Designing an antibody Fv against an HTH luxR-type domain-containing protein

Target, an HTH luxR-type domain-containing protein from an unclassified Mesorhizobium: MPSPTILTRLFDLSPAEARLAAALASGDSLGVAATNANITYRTASTYLGRIFDKTGTHHQAQLVALLKGAYVPVAPSKGE

Starting Fv, numbered sequentially along each chain: VH: DVQLQESGPSLVKPSQTLSLTCSVTGDSIEDDAWSWIRKFPGNRLEYMGYVHNPEDKDYNPSLKSRISITRDTSKNQYYLDLNSVTTEDTATYYCANPSIDYWGQGTLVTVSA VL: DIVLTQSPATLSVTPGNSVSLSCRASQSVGRQLHWYQQKSHESPRLLIKYAYILESGIPSRFRGRGRGTRFRLSINSVETEDFGMYFCQQSTEDSVTFGGGTKLEIK

Every structure and outcome here is computed, and none is measured.

Design 1 changes light Q to Y at position 32, D to Q at 94 and S to T at 95. Q32 packs against target T46, D94 makes a backbone hydrogen bond to target R42, and S95 grazes R42. Is predicted binding stronger or weaker?

Result: Much weaker. No reliable binding arrangement emerges. Tyrosine may crowd T46, but no substitution can be singled out.

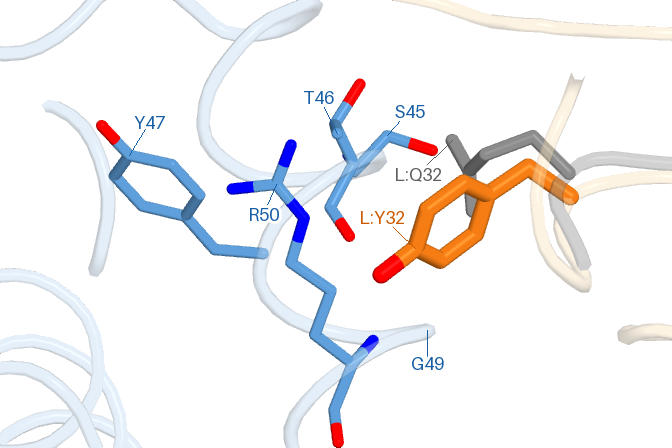
Light Q to Y at position 32 near target T46 and R50, overlaid on the earlier pose, with old side chains gray, new ones orange and target residues blue. Dashes in these pictures mark polar contacts in a single prediction; the discussion ignores those that don't recur across predictions.

Design 2 changes heavy D to W at position 32, heavy N to R at 53 and light T to D at 92. The old residues only brush the target, at Y41, T35 and R42/T46 respectively. True or false: this costs predicted binding.

Result: True, and the loss is large. The complex has no dependable pose, so contacts cannot identify the cause.

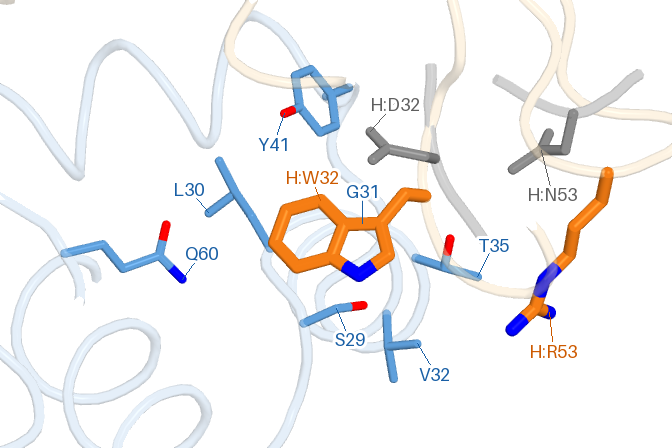
Heavy D to W at position 32 and N to R at 53, with target V32, T35 and Y41.

Design 3 changes light V to L at position 96, in CDR-L3, where valine just reaches target R42. Where does it stand in predicted binding against the best design so far?

Result: Behind. Leucine packs against R42 and light T92 gains a backbone hydrogen bond to it, but heavy H52 loses its packing on target G31. Extra nonpolar bulk may suit this charged neighbor poorly.

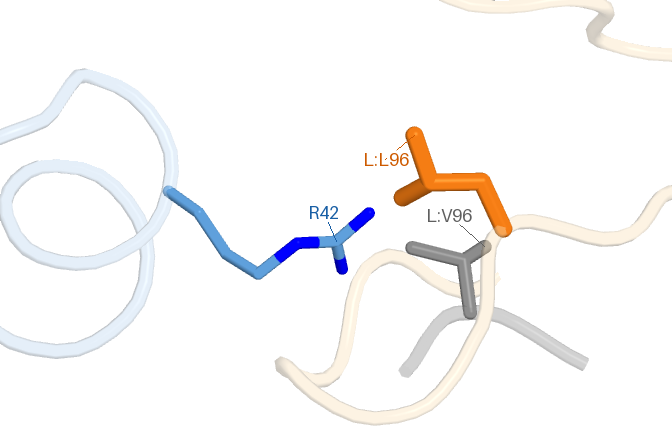
Light V to L at position 96, with target R42.

Design 4 changes heavy D to F at position 31, in CDR-H1. The aspartate rests on target V32, and their backbones share a hydrogen bond. Stronger or weaker in the prediction?

Result: Neither; about equal. Phenylalanine instead packs on target T35 and hydrogen-bonds to it through the backbone, while heavy D32 and H52 bond to target S29 and T35. The new contacts apparently just replace the old, and D31 stays.

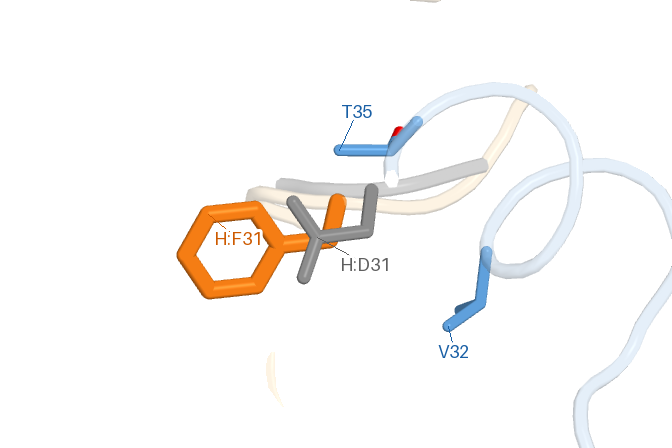
Heavy D to F at position 31 with target V32 and T35, the old binder overlaid on the new pose.

Design 5 changes heavy Y to V at position 50, light Y to F at 50 and light V to H at 96. Heavy Y50 lies against target Y41 and R42. Light Y50 hydrogen-bonds to target S45 and covers G49 and F52, while V96 grazes R42. True or false: predicted binding drops.

Result: True. The pose shifts. Heavy V50 keeps only Y41, light F50 packs on target L48 and F52 without bonding to S45, and light H96 has no lasting contact. Losing the light tyrosine's hydroxyl may matter, though the effects cannot be separated.

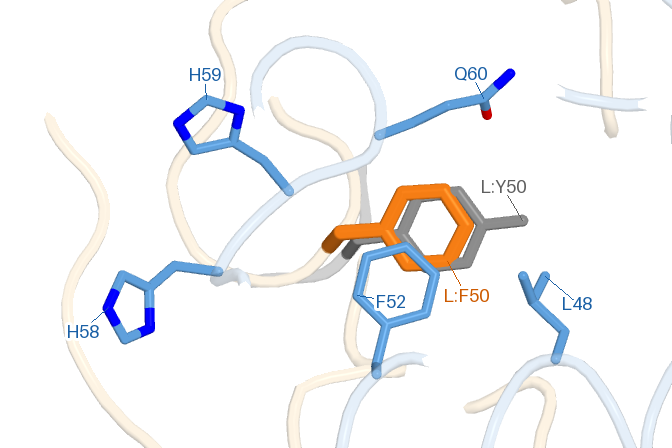
Light Y to F at position 50 with target L48 and F52, the old binder overlaid on the new pose.

Design 6 changes heavy D to N at position 56, in CDR-H2. The aspartate packs on target T40 and hydrogen-bonds to the backbone of Y41. Does the model put it ahead of or behind the best design so far?

Result: Behind. Asparagine keeps these contacts, although heavy H52 stops packing on Y41 as heavy Y50 and P98 gain contacts there. A charged carboxylate may be the better partner for a backbone NH near the start of a helix.

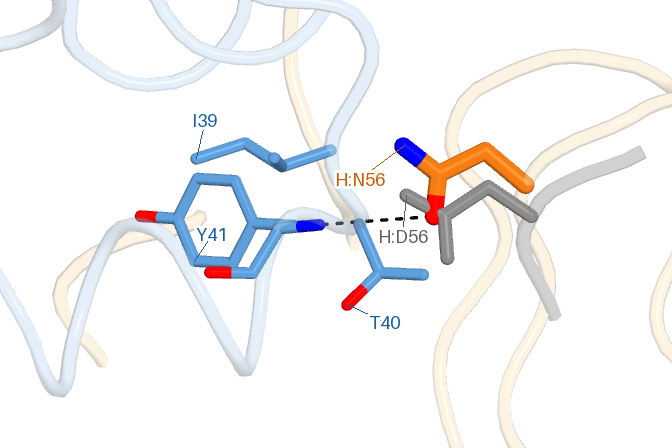
Heavy D to N at position 56, with target T40 and Y41.

Design 7 changes heavy Y to W at position 50, replacing the CDR-H2 ring that lies against target Y41 and R42. Which word fits its predicted binding, stronger or weaker?

Result: Weaker, by a wide margin. The model finds no convincing pose. Tryptophan is also aromatic, but may be too broad for this space.

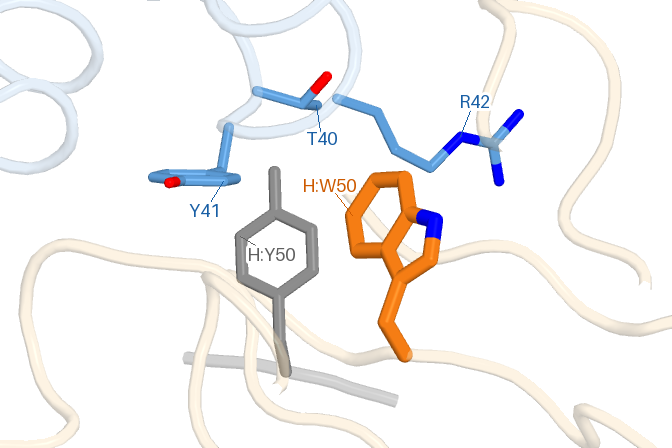
Heavy Y to W at position 50, with target Y41 and R42.

Design 8 changes heavy Y to I at position 50, putting a branched side chain in place of that same ring beside Y41 and R42. True or false: some predicted binding is lost.

Result: True, a great deal, and the pose is unresolved. With tryptophan and the valine-containing design also behind, the site seems to prefer tyrosine's particular shape. The contacts do not explain why the valine design retains a pose.

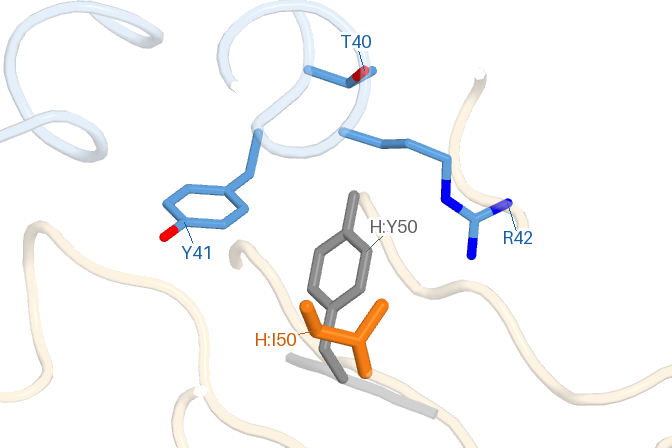
Heavy Y to I at position 50 with target Y41 and R42, overlaid on the earlier pose.

Design 9 changes light Y to T at position 50, in CDR-L2, where tyrosine bonds to target S45 and packs on G49 and F52. How does its predicted binding compare with the best design so far?

Result: It falls behind. Threonine makes no persistent contact, and a new backbone hydrogen bond from light E93 to target T46 does not compensate. Threonine has a hydroxyl but probably lacks the reach, whereas phenylalanine has the ring without the hydroxyl.

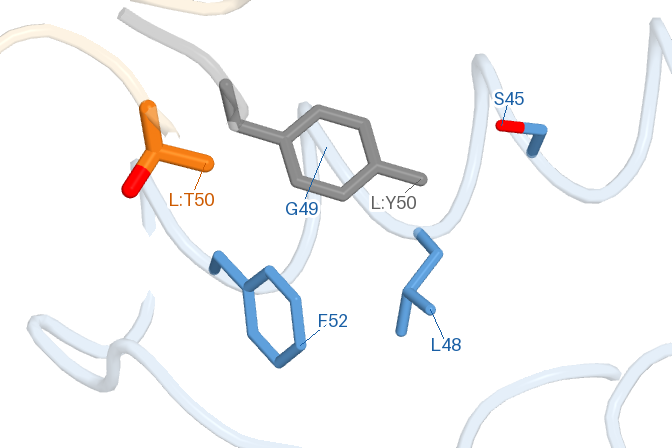
Light Y to T at position 50, with target S45, G49 and F52.

Design 10 changes heavy D to P at position 58. This CDR-H2 aspartate packs against target R42 and forms a salt bridge with it. Is binding expected to be stronger or weaker?

Result: Far weaker, with no trustworthy pose. Proline removes the charge that pairs with R42 and may also distort the backbone.

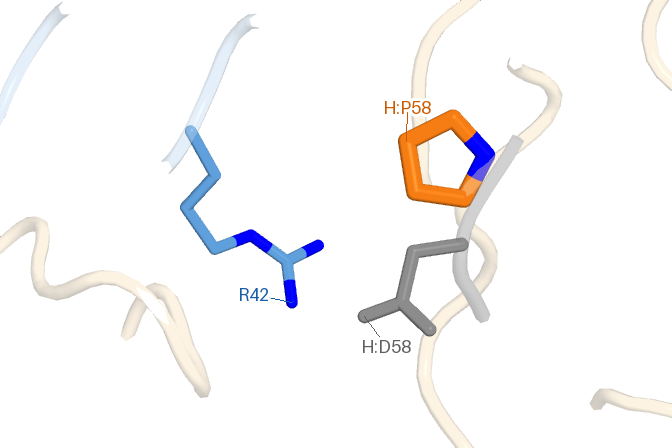
Heavy D to P at position 58, with target R42.

Design 11 changes heavy D to I at position 56, where aspartate meets target T40 and the Y41 backbone. True or false: the substitution lowers predicted binding.

Result: True, sharply. No clear pose is found. Isoleucine's side chain cannot hydrogen-bond, which may explain why it fares worse than asparagine.

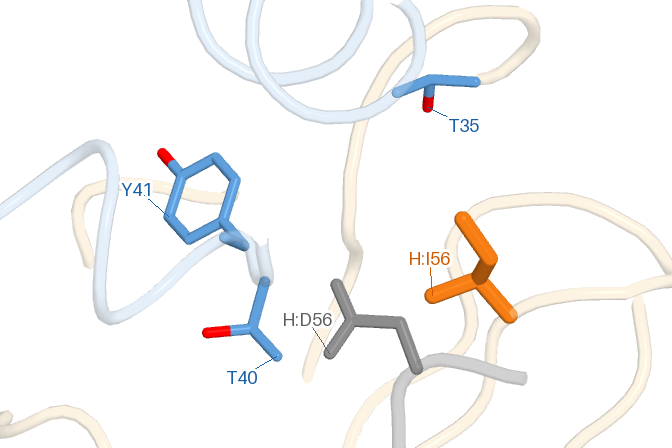
Heavy D to I at position 56, with target T40 and Y41.

Design 12 changes heavy S to E at position 99, light R to K at 31 and light V to T at 96. S99 hydrogen-bonds to target Y41, R31 forms a salt bridge with target D53, and V96 skims R42. Where does the prediction place it against the best design so far?

Result: Ahead, and all three substitutions carry forward. Heavy E99 bonds to target S45, and light K31 keeps the D53 salt bridge, though light R67 loses its own. Light T96 hydrogen-bonds to R42, as do the backbones of light T92 and S95. A small polar residue plausibly suits R42 better than leucine or histidine, but no substitution earns the credit alone.

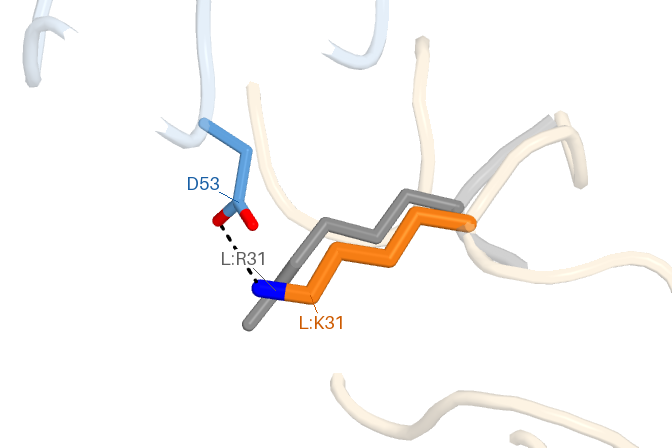
Light R to K at position 31, with target D53.

Design 13 changes heavy K to I at position 57, a CDR-H2 residue with no regular target contact. Is predicted binding stronger or weaker?

Result: Stronger, and the substitution is kept. Isoleucine makes no steady contact either. Heavy D31 regains its backbone bond to target V32, H52 bonds to T35 and E99 packs on Y41, while D58 loses packing on R42. The benefit is probably indirect, perhaps through the loop carrying D56 and D58.

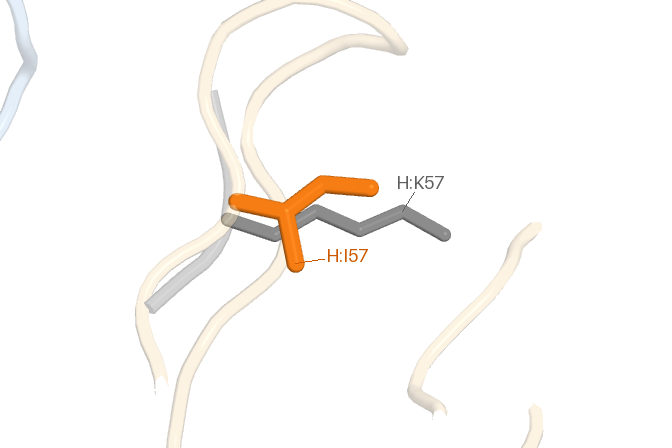
Heavy K to I at position 57, with no target residue close enough to draw.

Design 14 changes heavy P to Y at position 98, in CDR-H3, where proline has no consistent contact with the target. True or false: this costs predicted binding.

Result: False; it gains, and Y98 carries forward. Tyrosine packs against target Y41, R42 and S45. Its ring likely fills unused space, outweighing the hydrogen bonds lost from heavy D31 to V32, H52 to T35 and E99 to S45.

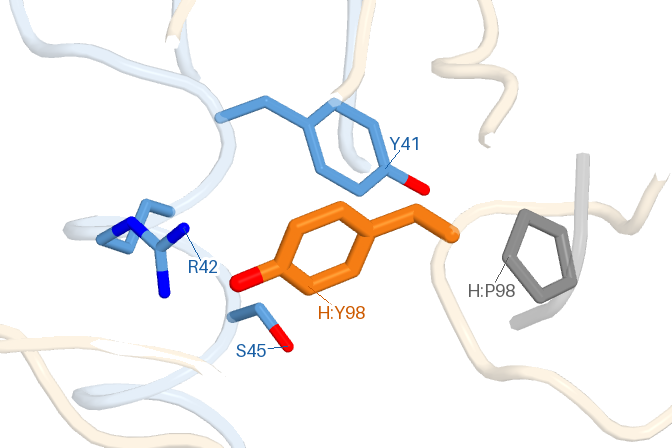
Heavy P to Y at position 98, with target Y41, R42 and S45.

Design 15 changes heavy E to I at position 30, heavy E to A at 55 and light L to R at 54. None of the old residues steadily touches the target. Where does its modelled binding stand against the best design so far?

Result: Level. The replacements also make no lasting contact, and none is kept.

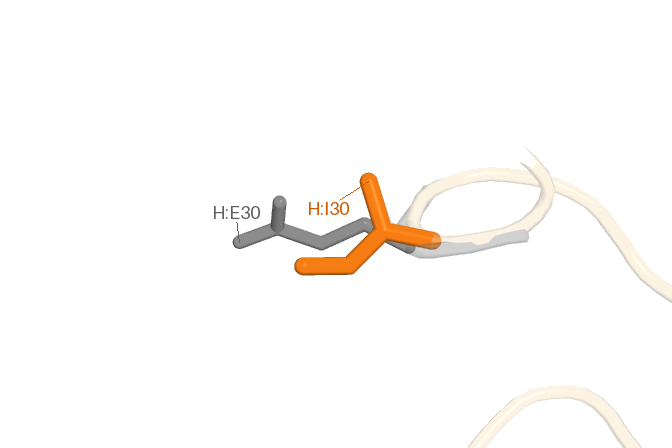
Heavy E to I at position 30, with no target residue close enough to draw.

Design 16 changes only heavy E to I at position 30, a CDR-H1 site without stable target contact. Stronger or weaker, as computed?

Result: Neither. Isoleucine does not engage the target, so this charge seems unimportant. E30 stays.

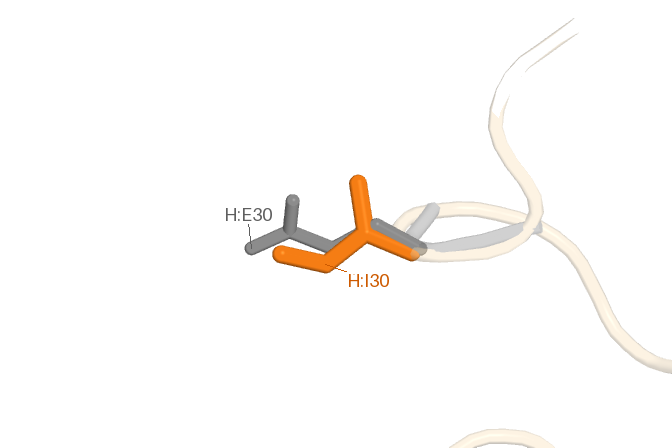
Heavy E to I at position 30 alone, with no target residue in drawing range.

Design 17 changes only light L to R at position 54, in CDR-L2, where leucine has no steady target partner. True or false: predicted binding suffers.

Result: False; it holds about even. Arginine finds no partner either, and L54 stays.

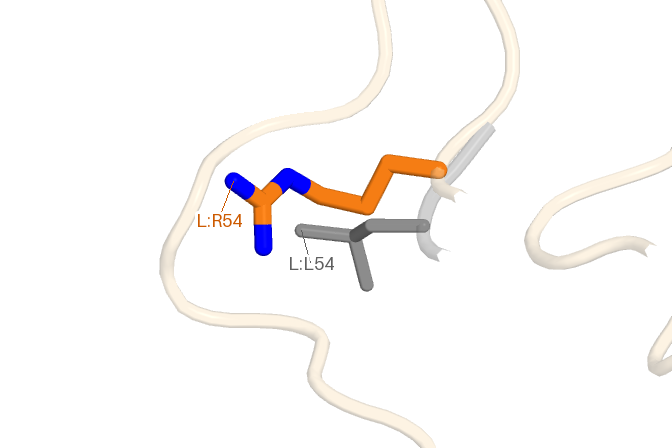
Light L to R at position 54, with no target residue in drawing range.

Design 18 changes light V to I at position 29, a CDR-L1 residue without persistent target contact. How does it compare in predicted binding with the best design so far?

Result: About level. The extra carbon brings no new contact, and V29 stays.

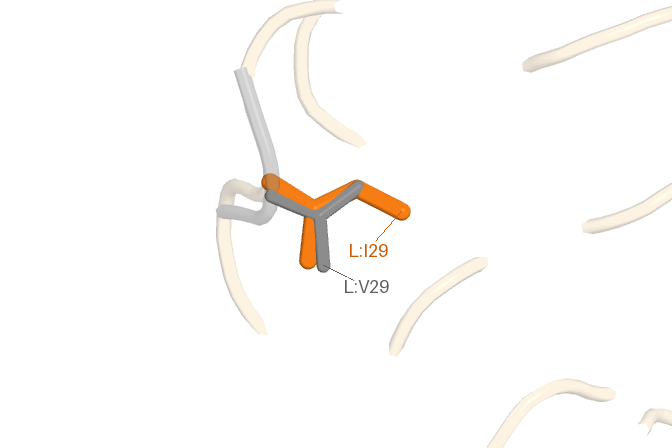
Light V to I at position 29, with no target residue close enough to draw.

Design 14 is the best overall, with a confidently modelled interface and far better predicted binding than the start. It carries heavy I57, Y98 and E99 with light K31 and T96: VH: DVQLQESGPSLVKPSQTLSLTCSVTGDSIEDDAWSWIRKFPGNRLEYMGYVHNPEDIDYNPSLKSRISITRDTSKNQYYLDLNSVTTEDTATYYCANYEIDYWGQGTLVTVSA VL: DIVLTQSPATLSVTPGNSVSLSCRASQSVGKQLHWYQQKSHESPRLLIKYAYILESGIPSRFRGRGRGTRFRLSINSVETEDFGMYFCQQSTEDSTTFGGGTKLEIK

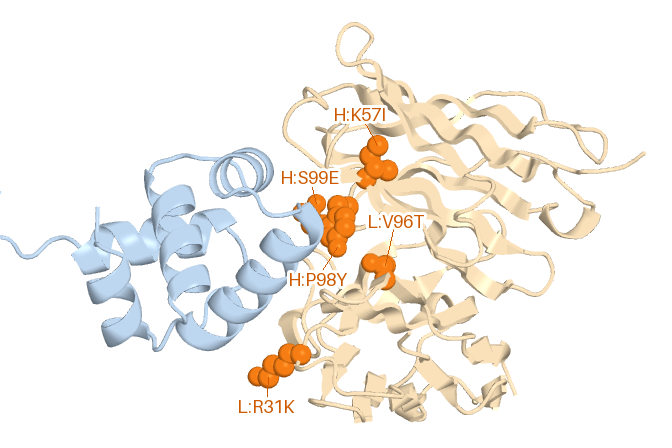
The final complex, with the target pale blue, the binder pale orange and side chains that differ from the start as orange spheres.

The predictions favor a binder that surrounds target Y41 and R42. Tyrosines at heavy 50 and 98 pack against both, while heavy A33, H52 and E99 meet Y41. Aspartate is favored at heavy 56 for the Y41 backbone and at heavy 58 for the R42 charge. Light T96 and the nearby CDR-L3 backbone give R42 further hydrogen bonds.

Further along the target, the favored design places light Y50 over G49 and F52, light Q32 beside T46, acidic light E93 against R50, and basic light K31 and R67 against D53. Isoleucine at heavy 57 helps without steady contact.

The predictions argue against resizing either Y50, replacing heavy D56 or D58, and putting leucine at light 96. Other substitutions away from the target mostly leave predicted binding about where it was.